A phenylalanine on a β-strand of the transcription antitermination protein RfaH is the most distinctive residue of the site considered here. Together with a second phenylalanine on a nearby helix, it offers an aromatic patch on a surface otherwise rich in amides and basic side chains.

The target sequence is: MINQRQWFVVYTKANCEKKLAEQVNKLQSGCEAFLPAIEKTKQWSDRVKVVTTPLFKSYVFVYIDGNEFQQLKRFAGFVSYIKFNNAPAVISPKEIEKIKRCVLHGHIVDVLTKRLVKGAAVEIISGSLKGYQGTLVERRSQKLVAVEVEGLEQSMVLTLPIELLKPVTEG

The starting design, an 81-residue helical minibinder, is: ARRELEELRRRRERERRAFARAGLLSPEGREILGDLESYLEQALRSPSAETVAQARAFFRGSMGEVREAAEEVRRERRRRQ

The predicted pose of the binder on its target:
Amino acid sequence: MINQRQWFVVYTKANCEKKLAEQVNKLQSGCEAFLPAIEKTKQWSDRVKVVTTPLFKSYVFVYIDGNEFQQLKRFAGFVSYIKFNNAPAVISPKEIEKIKRCVLHGHIVDVLTKRLVKGAAVEIISGSLKGYQGTLVERRSQKLVAVEVEGLEQSMVLTLPIELLKPVTEG
Amino acid sequence: ARRELEELRRRRERERRAFARAGLLSPEGREILGDLESYLEQALRSPSAETVAQARAFFRGSMGEVREAAEEVRRERRRRQ
Repeated sequence: MINQRQWFVVYTKANCEKKLAEQVNKLQSGCEAFLPAIEKTKQWSDRVKVVTTPLFKSYVFVYIDGNEFQQLKRFAGFVSYIKFNNAPAVISPKEIEKIKRCVLHGHIVDVLTKRLVKGAAVEIISGSLKGYQGTLVERRSQKLVAVEVEGLEQSMVLTLPIELLKPVTEG
Repeated sequence: ARRELEELRRRRERERRAFARAGLLSPEGREILGDLESYLEQALRSPSAETVAQARAFFRGSMGEVREAAEEVRRERRRRQ
């Protein structure tokens, strides 16, 4: 059977990501919501608190077809579909897997818009993220790798040992 | 693959005209058909058998929603009469 669903990205009202994801997961068999999240530490009074926060604020990835695409517009917390080149962004399964692996293995410290990412091109040559490419960025003497999500103009900023990186020839 | 996607664009326009001629094209229906046009334009940038299959599925789903919107227009007409 030819697969009728694709990954789209919903922009939600503040703090509605989980609620919208739950609605999508209940919509029909075969629909799926993916809400990537990371743990962040917060300084709270006299202690440190660990909180889970959406990796891409207000973004929920949704695996849906054209009928469901229109239906989601009626869900509580829905604002819009994220656009790329003036059309609803479609995220490939490979990019979804990349996000999942980076969340699980990548020690993500930030997300930046692509326009703000500047540096040398690198490839991850070892470990669970082997084969992904990114941009080597440096902040406060720390070397970080910015891994782009195609279709979103956003990059996940990872802490990785420099031994896992190899320069990519720019051509 | 490009020919099949262009055919879908022509079909979308024929459907739009038919709903408009019948007075069944609400603002919601116009938005759905606009989304479909934008989707098809993006698909035409990377034509493939997979892209055609996905565009056909997206087209069918979108047209189901257009028909639902059209039925709402029919219900509203009956209420005013």

Every structure here is computed, and every effect on binding is a judgment drawn from a model's assessment of the interface, with nothing measured.

In the starting complex, that strand residue, target Phe8, meets Tyr39 from the binder's second helix and Phe58 from its third. Binder Phe58 also lies against target Gly66 and Phe69, while binder Tyr39 and Gln54 hydrogen-bond to target Gln6. Salt bridges join binder Glu31 and Asp35 to target Lys73, and binder Glu28 and Glu65 to target Arg74. Each candidate carries one or more substitutions in the binder and is compared with the running best from which it is made.

## Candidate 1: Ile32Ser

Predicted binding affinity following Ile32Ser turns out far lower. In the starting design, this isoleucine on the second helix rests against target Gln70, and with serine the binder can no longer be placed reliably. Serine removes most of the hydrocarbon and adds a hydroxyl, which may be costly to shield from water without a hydrogen-bonding partner.

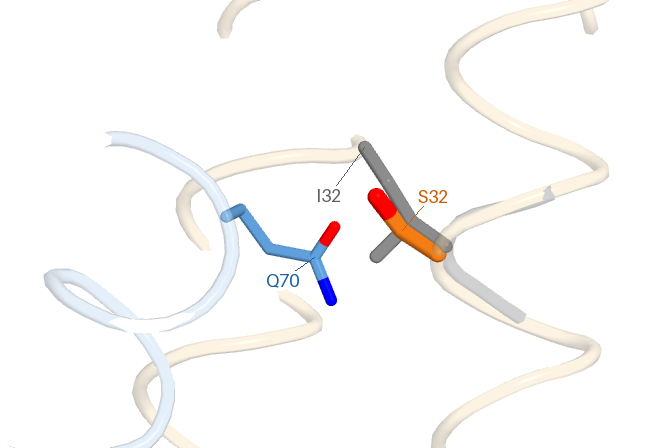
Ile32Ser is overlaid on the earlier pose beside target Gln70, with the old side chain gray, the new one orange and the target blue, as in all close-ups. In every panel, a dashed line is a polar contact in that particular model; the text counts only contacts that most of the models share.

## Candidate 2: Ile32His

As far as binding the target goes, Ile32His is predicted to be strongly detrimental. The packing against target Gln70 gives way to an uncertain arrangement of the two chains. Histidine retains bulk, but as a flat, polar ring. Since a small and a large polar residue both fare badly, the position probably prefers hydrocarbon, and the starting design remains the running best.

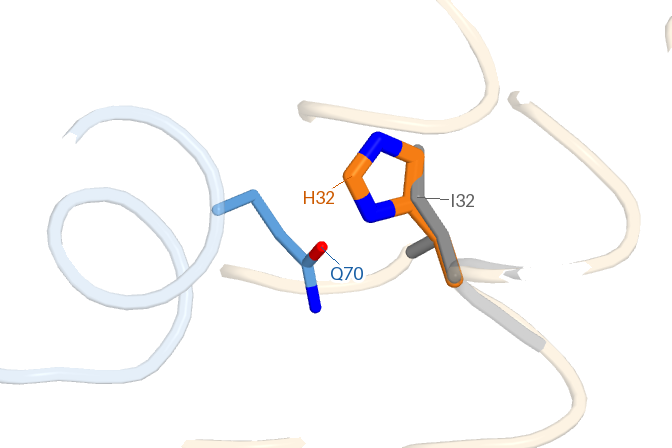
Ile32His is superimposed on the earlier pose next to target Gln70.

## Candidate 3: Arg60Thr

Our model estimates that Arg60Thr leaves binding essentially unchanged. The arginine, on the third helix, only grazes target Gln4, and threonine makes no consistent contact. Elsewhere, binder Asp35 gains a hydrogen bond to target Gln70 and binder Arg45 settles against target Asn85, without evident benefit. Position 60 appears peripheral, and the substitution is not retained.

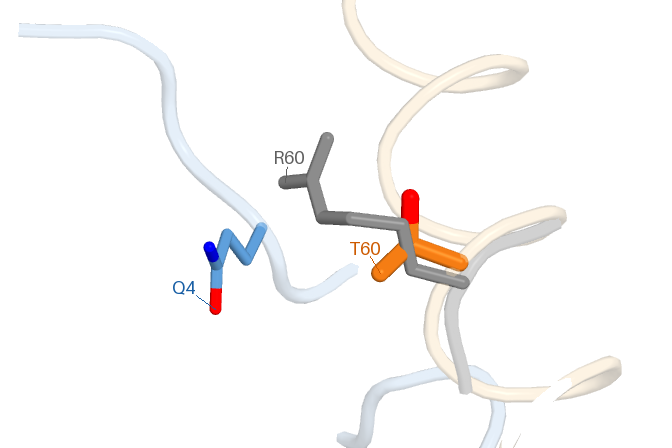
Arg60Thr is shown with target Gln4.

## Candidate 4: Ile32Ala

Computed affinity following Ile32Ala turns out higher, and this candidate becomes the running best. Alanine only brushes target Gln70, but binder Asp35 gains a salt bridge to target Lys83, and binder Ser38 a hydrogen bond to the backbone of target Asn86. The bridge from binder Glu28 to target Arg74 is lost, as is the packing of binder Gln42 and Phe58 against target Ala87 and Gly66, respectively.

A smaller side chain may let the second helix sit more comfortably. Size cannot be the whole explanation, given the serine result; alanine is also nonpolar and strongly favors helix formation.

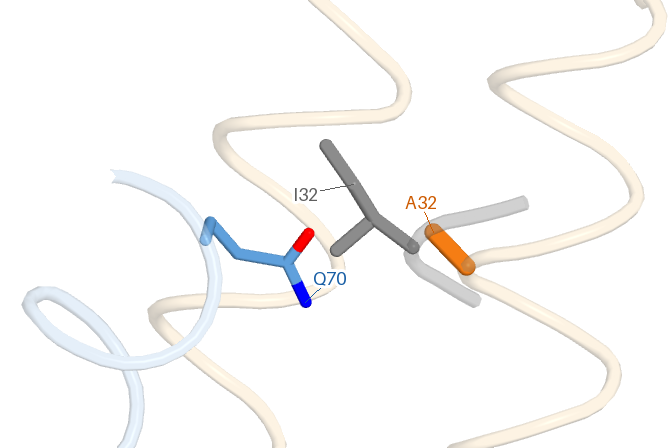
Ile32Ala is shown beside target Gln70.

## Candidate 5: Gln42Arg/Gly61Glu

For binding the target, Gln42Arg/Gly61Glu is modelled as highly detrimental. Beforehand, binder Gln42 lightly contacts target Asn85 and Ala87, and binder Gly61 skims target Gly66, Asn67 and Gln70. Afterwards, no dependable complex emerges. Glutamate may crowd the target helix where glycine allows a close approach, but the arginine could also be responsible. Neither is kept.

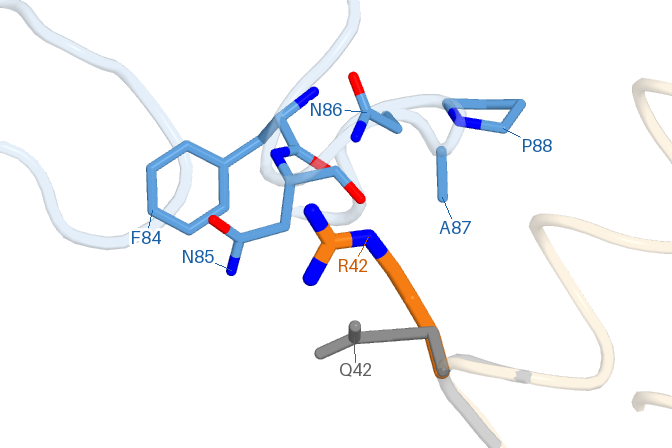
Gln42Arg is laid onto the earlier pose near target Phe84, Asn85, Asn86, Ala87 and Pro88.

## Candidate 6: Ala32Phe/Glu50Leu

Our model estimates that Ala32Phe/Glu50Leu greatly diminishes binding. In the running best, Ala32 just reaches target Gln70 and Glu50 leans on target Ile2; the candidate has no well-defined pose. Leucine seems a reasonable neighbor for isoleucine, so crowding by the phenyl ring is the more natural suspicion, although the two effects are not separated. Both substitutions are dropped.

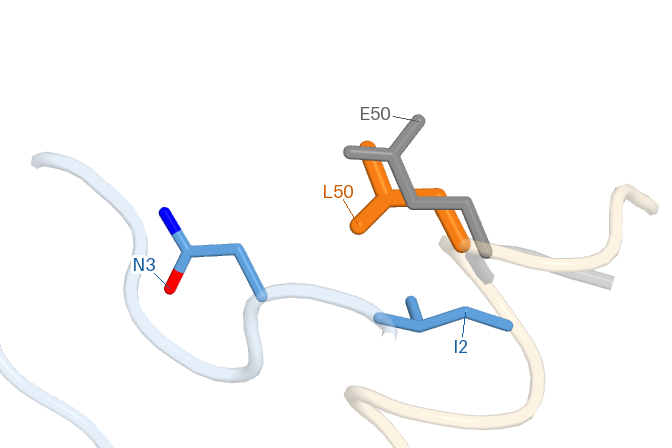
Glu50Leu is overlaid on the earlier pose with target Ile2 and Asn3.

## Candidate 7: Ala57His/Ser62Leu

Affinity following Ala57His/Ser62Leu is expected to be much lower. Both sites lie on the binder's third helix, where Ala57 contacts target Gln4 and Ser62 is at the edge of contact with target Gln70. With both enlarged, the binder's placement becomes uncertain. Either side chain might hold the helix away from the target, and the running best stands.

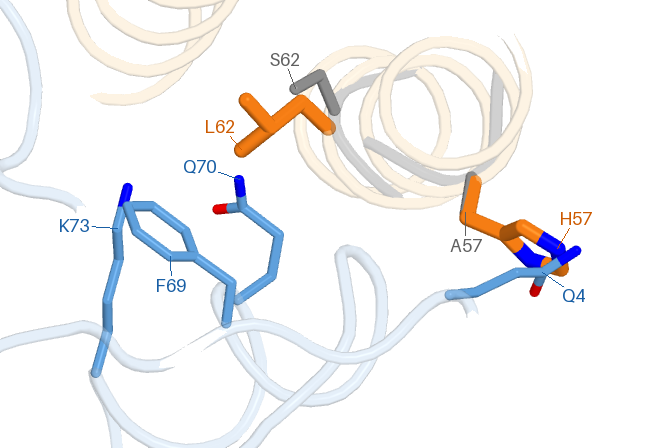
Ala57His/Ser62Leu is superimposed on the earlier pose among target Gln4, Phe69, Gln70 and Lys73.

## Candidate 8: Glu31Tyr

Where binding is concerned, Glu31Tyr is predicted to be very harmful. This second-helix glutamate has only marginal contact with target Lys73 in the running best, yet tyrosine leaves no trustworthy complex. So faint a contact does not explain the size of the effect. Lost electrostatic attraction or the bulk of the ring may contribute, and glutamate stays.

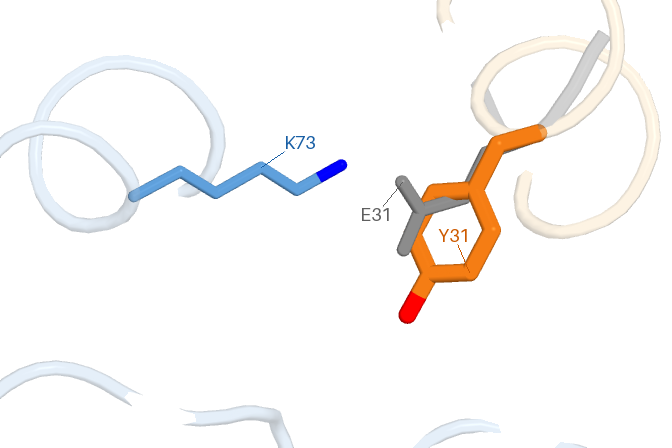
Glu31Tyr is laid onto the earlier pose beside target Lys73.

## Candidate 9: Ala57Asn

Our model estimates that Ala57Asn boosts binding. Asparagine preserves alanine's packing against target Gln4 and adds a hydrogen bond to the backbone of target Gly66. Its short, neutral amide plausibly reaches a polar partner that a methyl group cannot use, while demanding little extra room. Ala57Asn joins Ile32Ala in the running best.

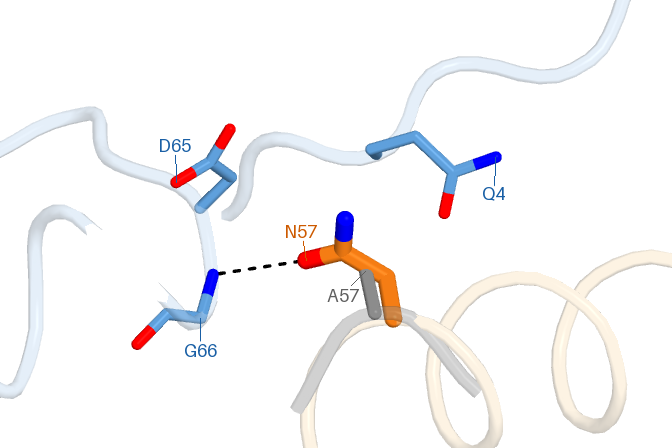
Ala57Asn is shown with target Gln4, Asp65 and Gly66.

## Candidate 10: Asn57Glu

Modelled affinity following Asn57Glu turns out far lower. Where asparagine engages target Gln4 and the Gly66 backbone, glutamate yields no reliable binding geometry. Its side chain is longer, cannot donate a hydrogen bond when ionized, and would bring negative charge near target Asp65. Any of these could account for the loss, and asparagine is retained.

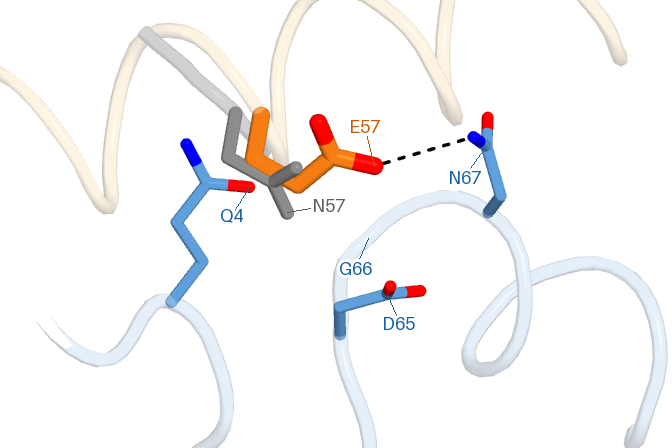
Asn57Glu is shown among target Gln4, Asp65, Gly66 and Asn67.

## Candidate 11: Asn57Tyr

As far as predicted binding goes, Asn57Tyr is severely detrimental. Without asparagine's contacts to target Gln4 and Gly66, the model cannot position the binder with any assurance. Tyrosine is neutral and can donate a hydrogen bond, so charge alone does not govern this position. The ring is probably too large for the space, and the running best is unchanged.

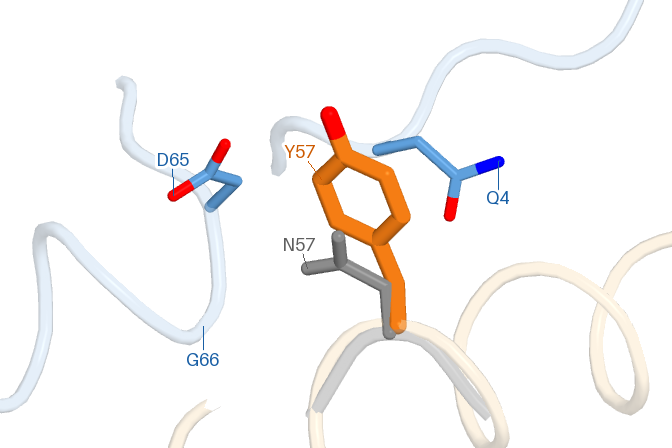
Asn57Tyr is overlaid on the earlier pose near target Gln4, Asp65 and Gly66.

## Candidate 12: Ser62Phe

By our model's estimate, Ser62Phe sharply diminishes binding. Serine makes only glancing contact with target Gln70, but phenylalanine leaves the complex unresolved and is not adopted. A residue with little contact may still have little room to grow. This also makes the leucine a plausible contributor to the Ala57His/Ser62Leu result, without proving it.

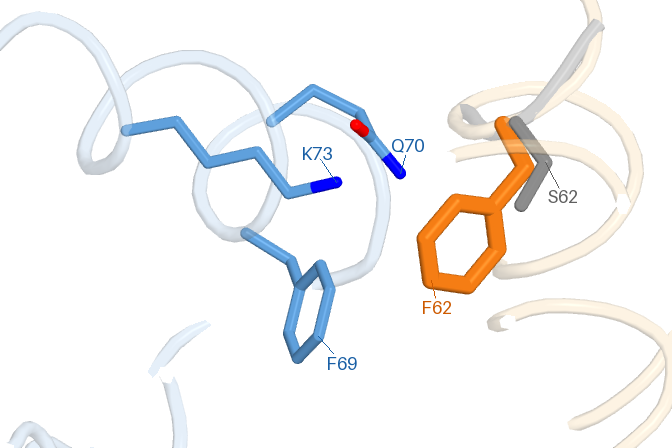
Ser62Phe is superimposed on the earlier pose with target Phe69, Gln70 and Lys73.

## Candidate 13: Ser38Gly/Glu65Ala

Predicted affinity following Ser38Gly/Glu65Ala turns out higher, and both substitutions enter the running best. On the second helix, Ser38 gives up its hydrogen bond to the target Asn86 backbone and its packing against target Ala87, leaving glycine to skim that loop. On the third, Ala65 keeps the contact with target Gln70 but loses glutamate's salt bridge to target Arg74.

Other contacts shift as well. Binder Asp35 leaves target Pro88, lies against target Phe69 and hydrogen-bonds to target Gln70. Binder Asn57 gains a hydrogen bond to target Asp65, while losing its packing against target Gln4 and its bond to target Gly66. Smaller side chains may allow a better overall fit, though neither substitution can be credited alone.

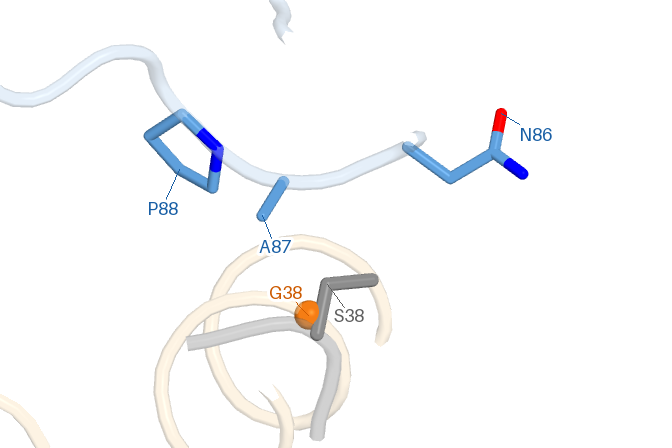
Ser38Gly is shown against target Asn86, Ala87 and Pro88.

## Candidate 14: Asp35Glu

With respect to binding, Asp35Glu is computed to be roughly neutral. The longer acid keeps the contact with target Phe69, the hydrogen bond to target Gln70 and the bridge to target Lys73, but trades the target Lys83 bridge for packing against target Pro88. Binder Asn57 returns from target Asp65 to its earlier contacts, binder Phe58 leaves target Gly66, and the backbone of binder Gly61 loses a hydrogen bond to target Asn67. Gains and losses appear to balance, and aspartate stays.

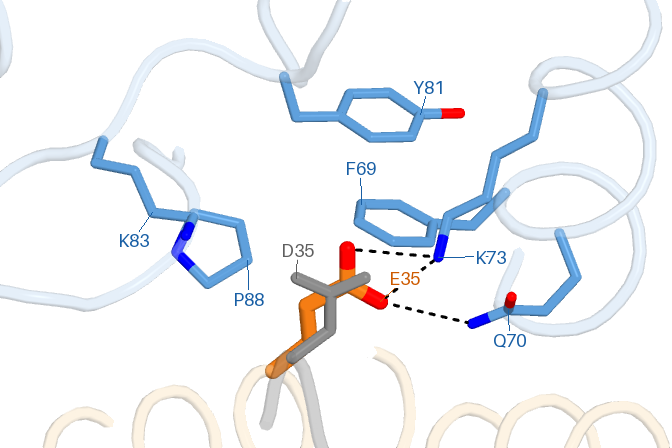
Asp35Glu is shown among target Phe69, Gln70, Lys73, Tyr81, Lys83 and Pro88.

## Candidate 15: Glu50Thr

Our model estimates that Glu50Thr makes little difference to binding. Glutamate lies against target Ile2, whereas threonine only grazes target Gln4, and the backbone hydrogen bond from binder Gly61 to target Asn67 again disappears. Neither lost contact seems essential, but the substitution offers no advantage and is not carried forward.

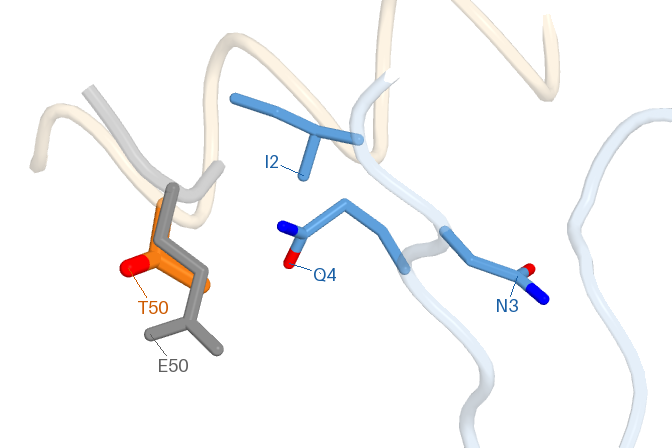
Glu50Thr is shown with target Ile2, Asn3 and Gln4.

## Candidate 16: Gln54Asp/Asn57Glu

Expected affinity following Gln54Asp/Asn57Glu is far lower. In the running best, Gln54 hydrogen-bonds to target Gln6 and the target Asn3 backbone, while Asn57 bonds to target Gln4 and Asp65. Replacing both amides with acids removes their hydrogen-bond donors, and no convincing complex remains. Because Asn57Glu is already very damaging alone in an earlier background, the cost of Gln54Asp is unknown. Neither is retained.

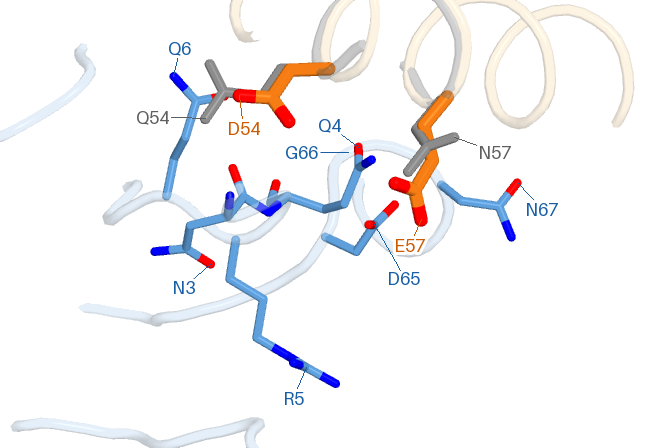
Gln54Asp/Asn57Glu is laid onto the earlier pose beside target Asn3 to Gln6 and Asp65 to Asn67.

## Candidate 17: Glu31Arg

As far as binding the target goes, Glu31Arg is predicted to be strongly detrimental. Binder Glu31 forms a salt bridge with target Lys73 in the running best, and reversing its charge leaves the docking uncertain. Repulsion from the lysine is likely, but the similarly poor result with neutral tyrosine suggests that losing the acid, or adding bulk, also matters. Glutamate is kept.

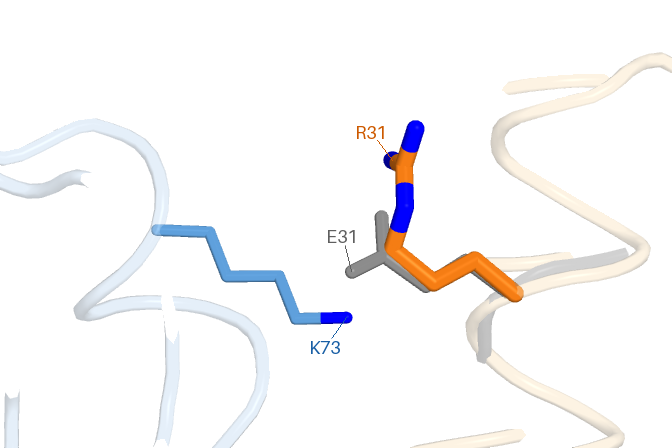
Glu31Arg is overlaid on the earlier pose next to target Lys73.

## Candidate 18: Asn57Ala

Our model estimates that Asn57Ala diminishes binding. Alanine rests against target Gln4 but cannot reproduce asparagine's hydrogen bonds to target Gln4 and Asp65. Binder Glu31 also loses its bridge to target Lys73, and binder Asp35 exchanges its bond to target Gln70 for contact with target Pro88. The reversal supports a contribution from the amide in this background too, and asparagine stays.

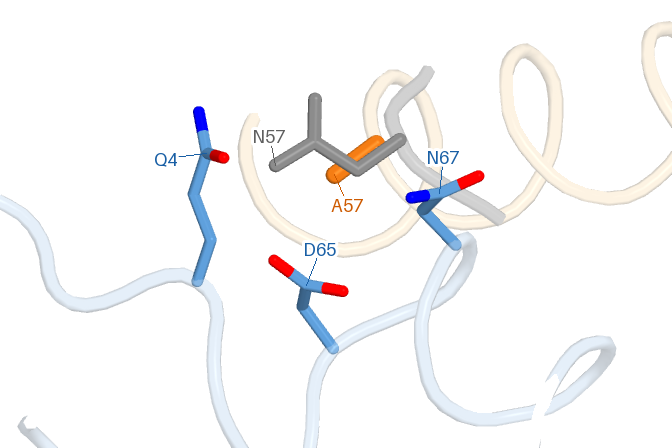
Asn57Ala is shown with target Gln4, Asp65 and Asn67.

## The resulting design and the target's preferences

The best design overall is candidate 13, which carries Ile32Ala/Ser38Gly/Ala57Asn/Glu65Ala. It is predicted to bind far better than the starting design, and its interface is modelled with confidence.

Its sequence is: ARRELEELRRRRERERRAFARAGLLSPEGREALGDLEGYLEQALRSPSAETVAQARNFFRGSMGAVREAAEEVRRERRRRQ

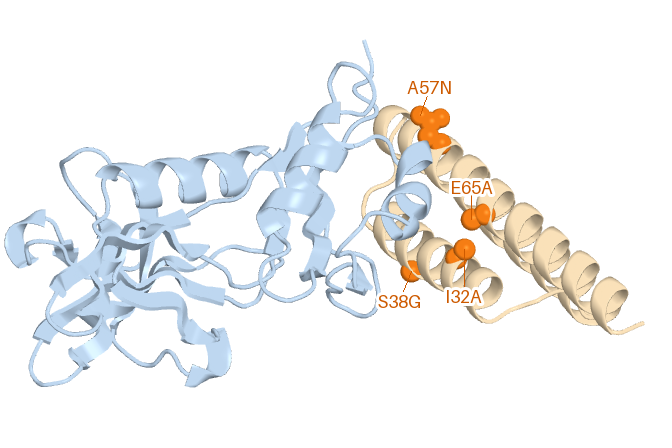
The whole final complex is shown with the target pale blue, the binder pale orange and the side chains that differ from the start as orange spheres.

The predictions favor a binder with an aromatic center surrounded by well-matched polar groups. Binder Tyr39 and Phe58 cover target Phe8, with Phe58 extending to target Phe69, although their importance is inferred from contacts alone because neither is varied. Acids suit the basic side of the site: binder Glu31 pairs with target Lys73, binder Asp35 with target Lys73 and Lys83, and binder Glu68 with target Arg74. Either acid serves at position 35. Neutral amides at binder positions 54 and 57 supply hydrogen bonds to the target's N-terminal segment and Asp65, with the clearest evidence for asparagine at 57.

Elsewhere on the binder, the predictions favor compact residues: alanine at 32, serine over phenylalanine at 62, and glycine at 38 together with alanine at 65. Positions 50 and 60 both tolerate threonine. The changes to avoid are serine or histidine at 32, tyrosine or arginine in place of the acid at 31, glutamate at 57, and large aromatic rings at 57 or 62, where the binder appears to have little room against the target.